A binder at this site had to cover a broad patch of aromatic and aliphatic side chains while accommodating the charged and polar groups around it. Burying nonpolar surface is generally favorable, but only if the shapes fit and any polar group pulled out of water finds a partner. The target was a heme NO-binding domain-containing protein from Burkholderiales, and the binder a helical miniprotein of 66 residues. All structures and binding effects here were computed estimates, which only experiments could confirm.

Target sequence: MYGLVNRAIEQLVIASKGDIAWERVCLHAGISSDGFIAMCPYDDDITYRLVEAVSVELSITQTQVLEAFGEYWVLYTADEGYGELLDAGGNDLREFLGNLNLMHGRVEGIFTQMKLPRFRVEDIRPGEFLLHYDSERPTLAPMVIGLVRGLAKRFRQTVHVERLLSAGDIAPGHAVFMVIEKSHAQTEEQ

Starting binder: SEVERLRRFARKAVEFARMWFYLFEDPEDELLERYFESLEEKAENPSGWAEVFESLSDRLRRYLDR

This is the structural model for those sequences.
């Protein structure tokens, strides 16, 4: 993963429990606390060791760490100067997810041997859709819940998102999330 | 200038796409990396901006129709 992913985890920990907590996470994960270069690739194992170490530091499950990270990722990318691009990706959560899926589909169309993650939206009824996530990194499925929550916050929407149990023996790495959009009256609490 | 503002925005658009792709994919994928390198080159010139923005969404392409 790019070092920006690991930097976002670092900032999540520092925001939650401070610099000393981050030093403990690094010690547990067996990595240097010297930091990460944002646009430099790092072994995925580094990220997974960080997630495990953060789960210990914060006394939460690794699933909960991934959910928190996904939500924080949207906030972090906005604060790192990509807020205009988040806003340009759609007027609301559903549109953004559809455009993300189209973006991945365009690259697959160019490189037909490549299999990219898909974020297929299936409308059920007004304000309710299924999000189908197909990925070669199925352990990251909890992060998708966080991303949906973070995007909803960015678009000032109130949503309920939950993972539906799916038949894993048909398609490993396939996850389905039910997303229920609430009225806009819930967007601005104060 | 407007050209310099759009160039900076085109560069950021490629970085944004790369970040969101590599959140889910291996950054060592040579085909995907060459695709993004091509977009980075196109982001340096106004003639390439339509392709850069179309790679992200139709909403961004409309940004150039002004």
């Amino acid at each position: 993963m790019y070092g920006l992913v690991n930097r976002a985890i670092e900032q999540l920990v520092i925001a939650s429990k401070g610099d000393i907590a981050w030093e403990r996470v690094c010690l547990h994960a067996g990595i240097s606390s010297d930091g990460f270069i944002a646009m430099c690739p790092y072994d995925d194992d580094i990220t997974y060791r960080l997630v495990e170490a953060v789960s210990v530091e914060l006394s939460i499950t690794q699933t909960q760490v991934l959910e928190a990270f996904g939500e924080y990722w949207v906030l972090y990318t906005a604060d790192e100067g990509y807020g205009e691009l988040l806003d340009a990706g759609g007027n609301d959560l559903r549109e953004f997810l559809g455009n993300l899926n189209l973006m991945h589909g365009r690259v697959e169309g160019i490189f037909t041997q490549m299999k990219l993650p898909r974020f297929r939206v299936e409308d059920i009824r007004p304000g309710e859709f299924l999000l189908h996530y197909d990925s070669e990194r199925p352990t990251l499925a909890p992060m998708v819940i966080g991303l949906v929550r973070g995007l909803a916050k960015r678009f000032r929407q109130t949503v309920h998102v939950e993972r539906l149990l799916s038949a894993g023996d048909i398609a490993p790495g396939h996850a389905v999330f039910m997303v229920i959009e609430k009225s806009h009256a819930q967007t601005e609490e104060q | 200038s407007e050209v310099e503002r759009l160039r900076r925005f085109a560069r950021k658009a490629v970085e944004f796409a790369r970040m969101w792709f590599y959140l889910f994919e291996d950054p060592e994928d040579e085909l995907l990396e060459r695709y993004f390198e091509s977009l980075e080159e196109k982001a340096e010139n106004p003639s390439g901006w339509a392709e850069v923005f179309e790679s992200l969404s139709d909403r961004l392409r409309r940004y150039l129709d002004r």

Each variant was made from, and compared with, the best design up to that point, called the working design. Changes always refer to binder residues.

## Variant 1

Leu23→Met with Glu54→Leu was predicted to weaken binding. Leu23, in the first helix, had packed against target Phe69, Trp73, Met143 and Leu147. Methionine gained a backbone hydrogen bond to target Arg137 but lost Phe69 and Leu147, suggesting a less complete fit. Position 54, in the third helix, kept its backbone hydrogen bond to target Arg106. The starting design was retained.

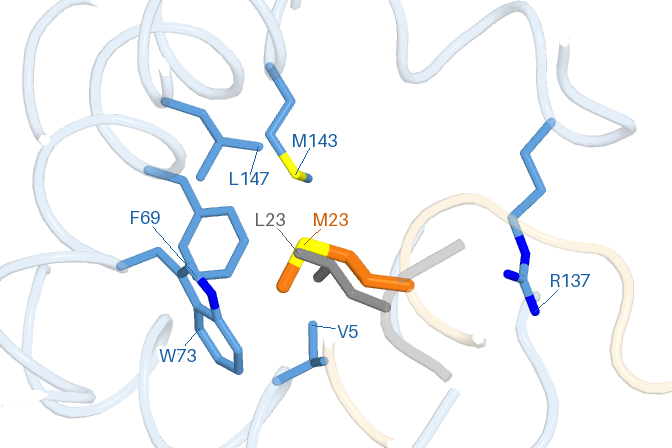
Leu23→Met near target Phe69, Trp73, Met143 and Leu147, with the old side chain gray, the new one orange and target residues blue. Throughout, dashed lines are the polar contacts of just the one model drawn; only those that persist from model to model count as bonds in the text.

## Variant 2

Phe24→Ile plus Ser57→Leu was predicted to be strongly deleterious, and no reliable complex emerged. Phe24 had lain among target Pro117, Phe119, Tyr133, Met143 and Leu147, while loop residue Ser57 touched target Asn99. A smaller, branched isoleucine may have been unable to replace the ring, though the two changes could not be separated.

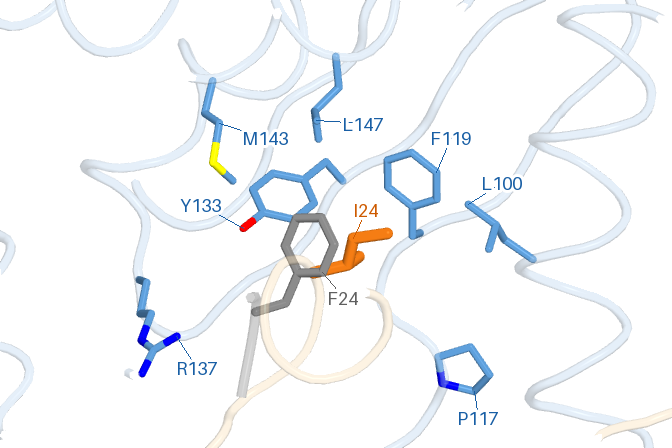
Phe24→Ile with target Pro117, Phe119, Tyr133, Met143 and Leu147.

## Variant 3

Combining Leu23→Tyr and Arg59→Ala gave a poorer predicted binder whose placement was uncertain. Tyrosine would bring bulk and a hydroxyl into leucine's nonpolar pocket. Alanine, in the fourth helix, could not reproduce arginine's hydrogen bond to target Asn91 or salt bridge to target Glu95. Either might have mattered.

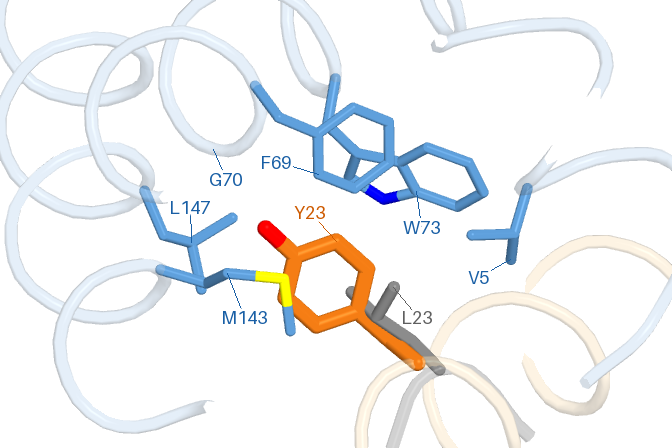
Leu23→Tyr with target Phe69, Trp73, Met143 and Leu147.

## Variant 4

Glu25→Asp, Ser57→Phe and Leu60→Phe together were expected to enhance affinity greatly. Where serine had touched only target Asn99, Phe57 also reached Gly89, Phe96, Leu100 and Met103. Phe60, in the fourth helix, added target Leu85 to its contact with Ala88. Loop residue Asp25 kept target Pro117 and a backbone hydrogen bond to Arg137, but left Leu116.

The added nonpolar burial plausibly outweighed a lost salt bridge between binder Asp58 and target Arg106. All three changes entered the working design.

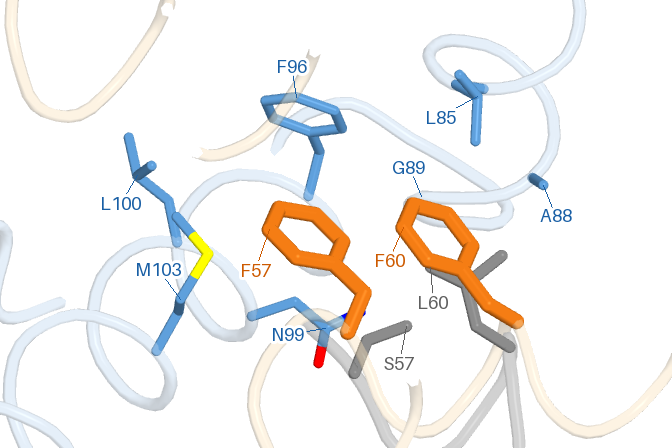
Ser57→Phe and Leu60→Phe with target Leu85, Ala88, Phe96, Leu100 and Met103.

## Variant 5

With Phe21→Glu and Asp25→Asn, the binder was predicted to bind much more weakly. Phe21, in the first helix, had covered target Met103, His104, Val107 and Leu116. Glutamate hydrogen-bonded to His104 but lost Met103 and Leu116, and Asn25 lost target Pro117. Placing a carboxylate against this largely nonpolar surface probably cost more than the hydrogen bond repaid.

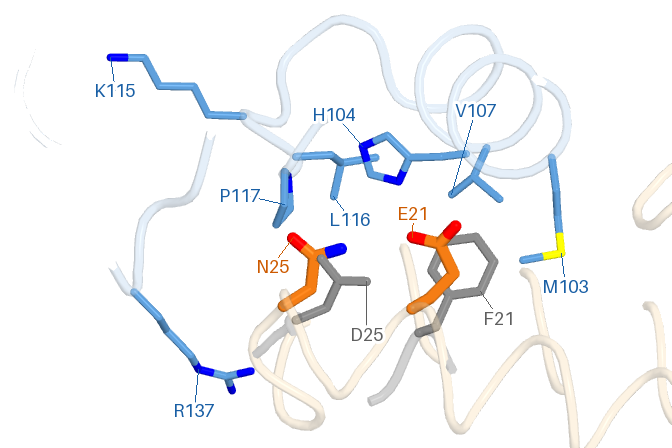
Phe21→Glu and Asp25→Asn with target Met103, His104, Val107, Leu116 and Pro117.

## Variant 6

Ala17→Phe and Ser55→Trp were expected to reduce affinity sharply. Despite its size, Phe17 in the first helix reached only target Met103, as alanine had. Trp55, in the third helix, packed against target Arg106 in place of serine's backbone hydrogen bond. Binder Leu56 and Phe57 also lost some packing, so the larger rings may have crowded their neighbors.

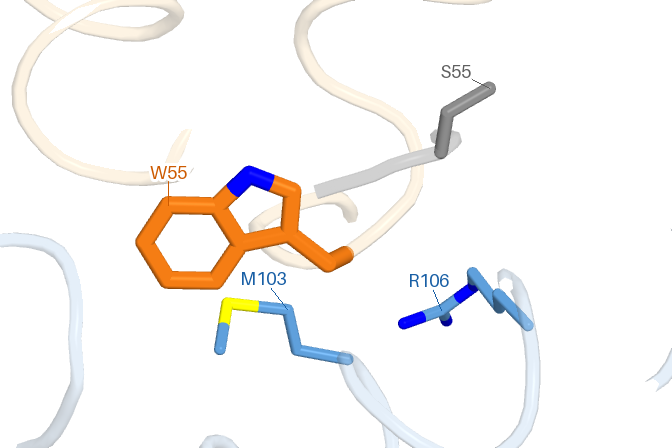
Ser55→Trp with target Met103 and Arg106, the old binder overlaid on the new pose.

## Variant 7

The pair Glu33→Asp and Arg59→Tyr was predicted to be deleterious. Asp33, in the second helix, turned a marginal contact with target Tyr2 into a hydrogen bond. Tyr59 lay across the target surface around Ala88 and Asn99 but gave up arginine's hydrogen bonds and its salt bridge to target Glu95. Packing alone may have been a poor substitute at this polar edge.

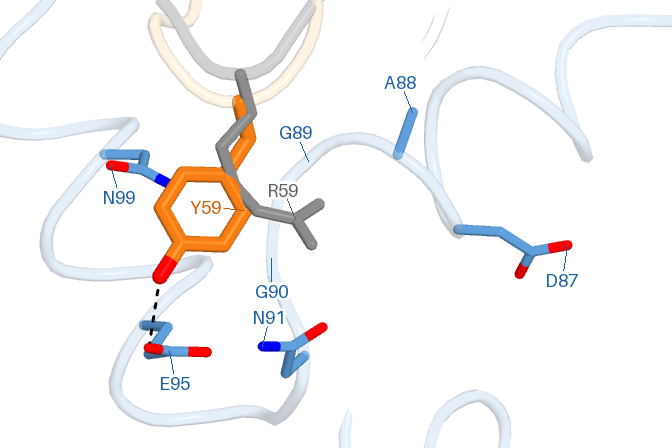
Arg59→Tyr with target Ala88, Asn91, Glu95 and Asn99.

## Variant 8

Leu23→Met with Phe57→Ile was predicted to bind more weakly. Methionine again lost target Phe69 and Leu147. Ile57 kept target Gly89 and Asn99 but fell short of Phe96, Leu100 and Met103. Both side chains remained hydrophobic, suggesting that shape and reach mattered too.

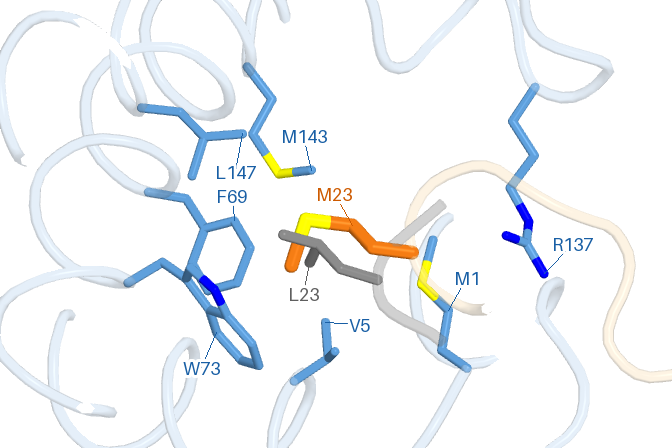
Leu23→Met with target Phe69, Trp73, Met143 and Leu147.

## Variant 9

Leu23→Met, Leu32→Asp and Glu33→Asn produced a far poorer predicted binder, with no dependable pose. In the second helix, Leu32 had only grazed target Val107 and Met114, and Glu33 target Tyr2, so those contacts explained little. Aspartate and asparagine generally favor helices less than the residues they replaced, which may have compounded a poorer fit at position 23.

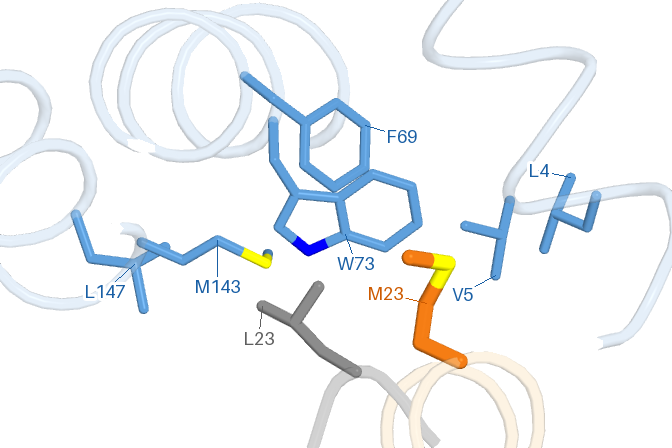
Leu23→Met with target Val5, Phe69, Trp73, Met143 and Leu147.

## Variant 10

Asp26→Ser with Phe60→Leu was predicted to be neutral. Loop position 26 stayed at the fringe of target Arg137, and Leu60 kept target Leu85 and Ala88. Gains and losses elsewhere may have balanced, so a ring at position 60 seemed dispensable in this combination. The working design kept Asp26 and Phe60.

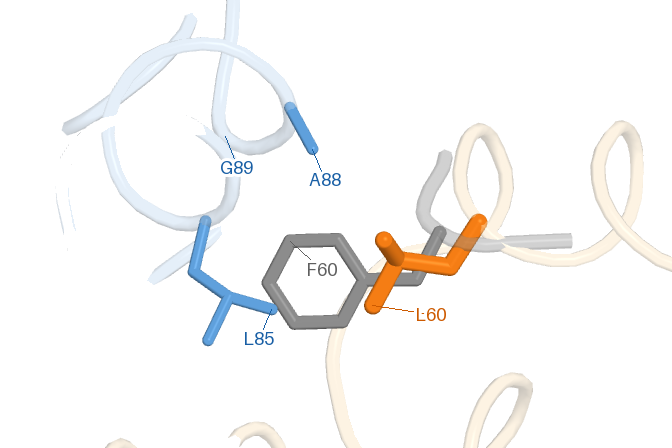
Phe60→Leu with target Leu85, Ala88 and Gly89.

## Variant 11

Phe9→Tyr and Leu23→Ile were predicted to weaken binding substantially. Tyr9, in the first helix, retained target Leu85 but lost Glu84. Ile23, like methionine, lost target Phe69 and Leu147. Isoleucine branches closer to the backbone than leucine, which probably made it a worse match for the pocket despite their identical composition.

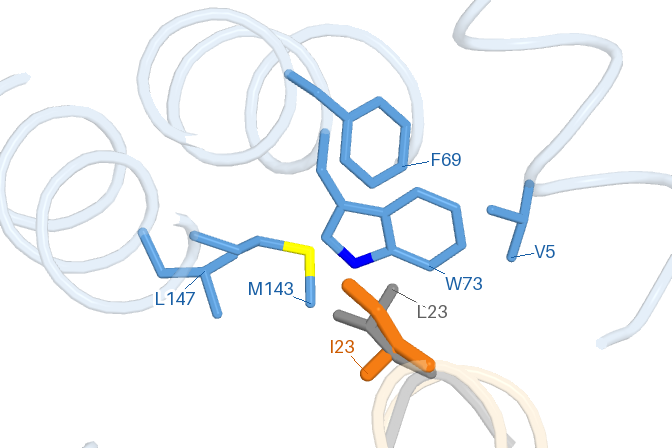
Leu23→Ile with target Phe69, Trp73, Met143 and Leu147.

## Variant 12

Together, Met19→Val, Phe57→Pro and Tyr63→Asn were expected to reduce affinity greatly. Val19, in the first helix, no longer reached target Thr77 or Tyr82, and Pro57 lost target Phe96, Leu100 and Met103. Asn63, in the fourth helix, held no steady contact where tyrosine had hydrogen-bonded to target Glu84. Each smaller side chain gave up part of the interface, and the costs may have accumulated.

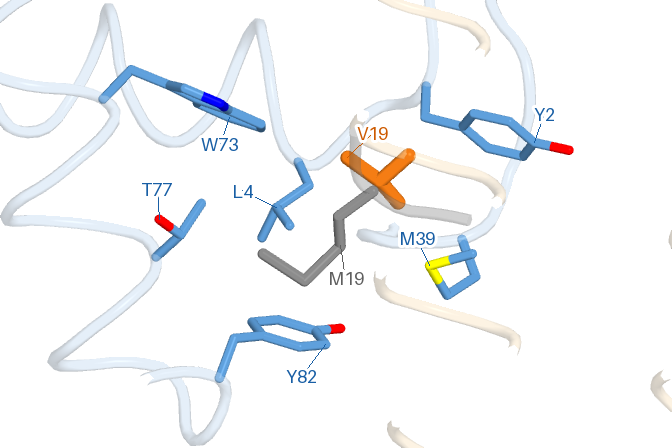
Met19→Val with target Leu4, Met39, Trp73, Thr77 and Tyr82.

## Variant 13

Leu56→Asp plus Tyr63→Arg was predicted to be highly deleterious and could not be placed with confidence. Leu56, in the third helix, had packed against target Met103, an unpromising neighbor for a carboxylate. Arg63 could in principle have paired with target Glu84, but the model gave no trustworthy evidence of this.

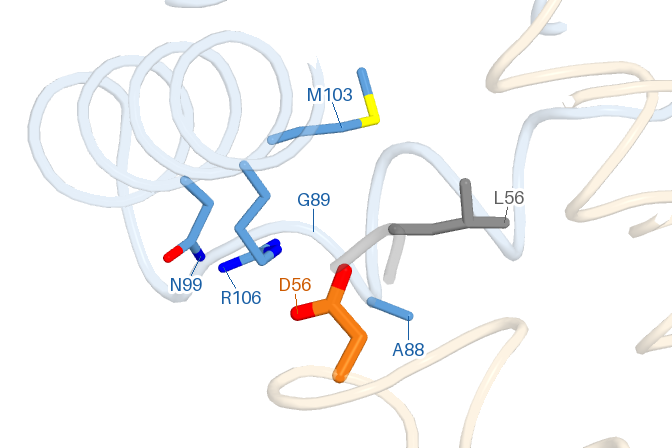
Leu56→Asp with target Asn99, Met103 and Arg106, the variant overlaid on the earlier pose.

## Variant 14

A variant carrying Tyr22→Met and Tyr35→Leu was predicted to bind far more weakly. The binder shifted on the target, and position 22, in the first helix, moved from target Tyr2 to Val107 and Leu116. Leu35, in the second helix, kept target Phe111 but lost Val107. One or both rings may have helped set the binder's orientation.

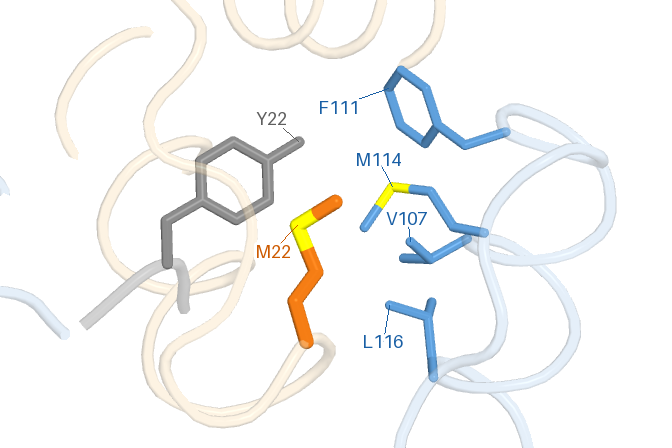
Tyr22→Met with target Val107, Phe111, Met114 and Leu116, the old binder overlaid on the new pose.

## Variant 15

Tyr35→Trp with Arg59→Ser was predicted to be beneficial. Trp35 presented a larger ring to the same target residues, Val107 and Phe111. Ser59 hydrogen-bonded to target Asn99 and the backbone of Ala88 and Gly89, while binder Arg62 took over the links to target Asn91 and Glu95. The polar edge thus appeared to stay satisfied without Arg59. Both changes were carried forward, though neither could be credited alone.

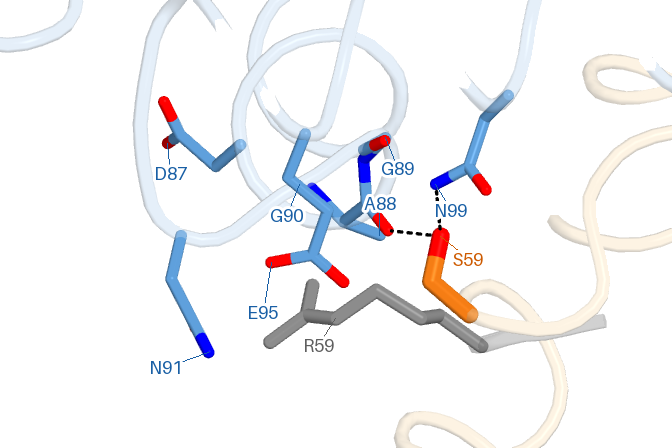
Arg59→Ser with target Ala88, Gly89, Asn91, Glu95 and Asn99.

## Variant 16

Phe16→Lys, Trp20→Pro and Phe60→Leu made a much poorer predicted binder, lacking a credible pose. Phe16 had packed against target Tyr82, Leu85, Leu86 and Phe96, and Trp20 against target Trp73, Phe96, Leu100, Leu147 and Leu151. A charge in this nonpolar region and a proline within the first helix were likelier causes than Leu60, which had been tolerated before.

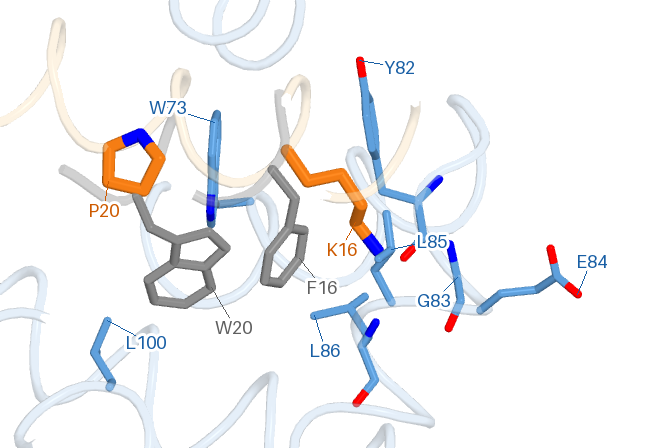
Trp20→Pro and Phe16→Lys with target Trp73, Tyr82, Leu85, Leu86 and Leu100, the variant overlaid on the earlier pose.

## Variant 17

Asp25→Glu with Phe60→Leu was expected to reduce affinity. Glu25 regained target Leu116, while Leu60 lost target Gly89 and binder Phe57 lost target Leu100. The earlier neutral result with Leu60 hinted at a preference for aspartate at position 25, but the working design had since changed and the contacts did not settle the matter. Asp25 and Phe60 stayed.

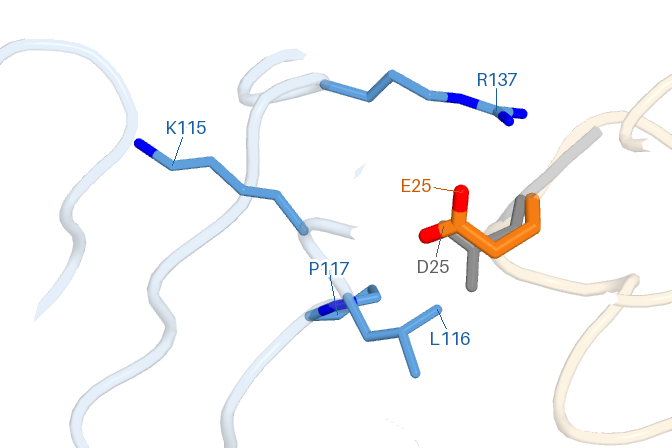
Asp25→Glu with target Lys115, Leu116, Pro117 and Arg137.

## Variant 18

Phe21→Val and Asp26→Pro were predicted to strengthen binding. Val21 kept only target Leu116, whereas Pro26 packed against target Tyr2 and made a backbone hydrogen bond to it. Binder Phe16, Met19 and Trp20 gained target Thr77, Tyr76 and Val74, respectively, although some other contacts were lost. A smaller, still nonpolar residue and a stiffer loop may have let the first helix settle differently. Both changes were kept.

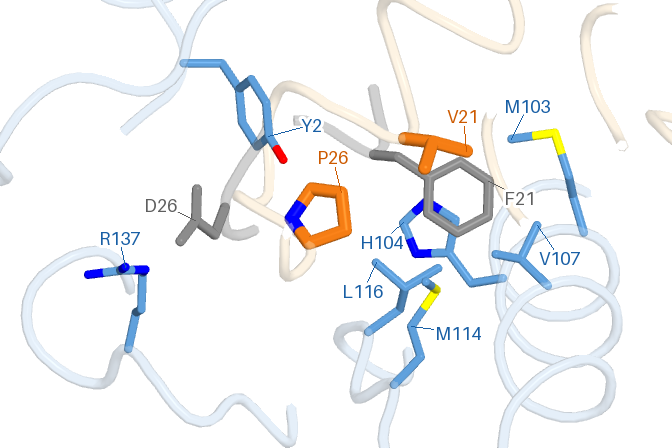
Phe21→Val and Asp26→Pro with target Tyr2, Met103, His104, Val107 and Leu116.

## The resulting design

The best design overall carried Phe21→Val, Glu25→Asp, Asp26→Pro, Tyr35→Trp, Ser57→Phe, Arg59→Ser and Leu60→Phe. It was predicted to bind far more tightly than the start, with a confidently modelled interface.

Final binder: SEVERLRRFARKAVEFARMWVYLFDPPEDELLERWFESLEEKAENPSGWAEVFESLFDSFRRYLDR

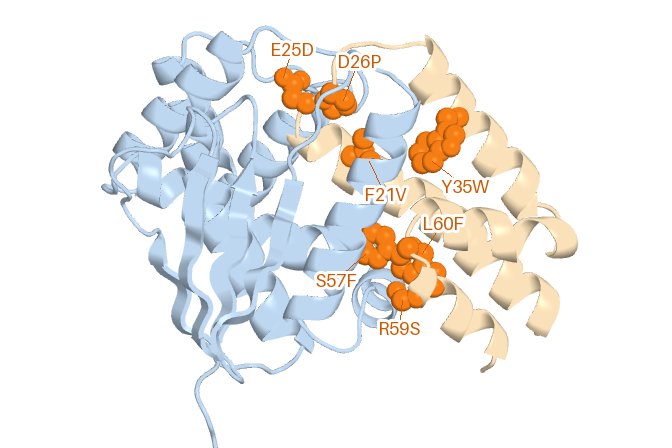
The final complex, with the target pale blue, the binder pale orange and side chains differing from the start shown as orange spheres.

## What the target favored

Because changes always came in groups, preferences at single positions remained inferences. The predictions favored a nonpolar face on the binder's first helix, with large side chains at Phe16, Met19, Trp20 and Phe24 and a leucine at position 23 reaching target Phe69 and Leu147. They also favored Phe57 against target Phe96, Leu100 and Met103, supported by nonpolar residues at binder positions 56 and 60 and rings at 22 and 35. Binder position 21 accepted a small hydrophobe when paired with Pro26.

At the edges, the predictions favored matched polar partners: binder Ser59 with target Asn99 and nearby backbone, binder Arg62 with target Asn91 and Glu95, and binder Tyr63 with target Glu84. Binder Asp25 ended in a salt bridge with target Arg137, although it also sat near the like charge of target Asp44. The features to avoid, on these predictions, were charges against nonpolar patches, proline within the first helix, added bulk at binder positions 17 and 55, and replacements that lost the reach of Leu23, Phe24 or Phe57.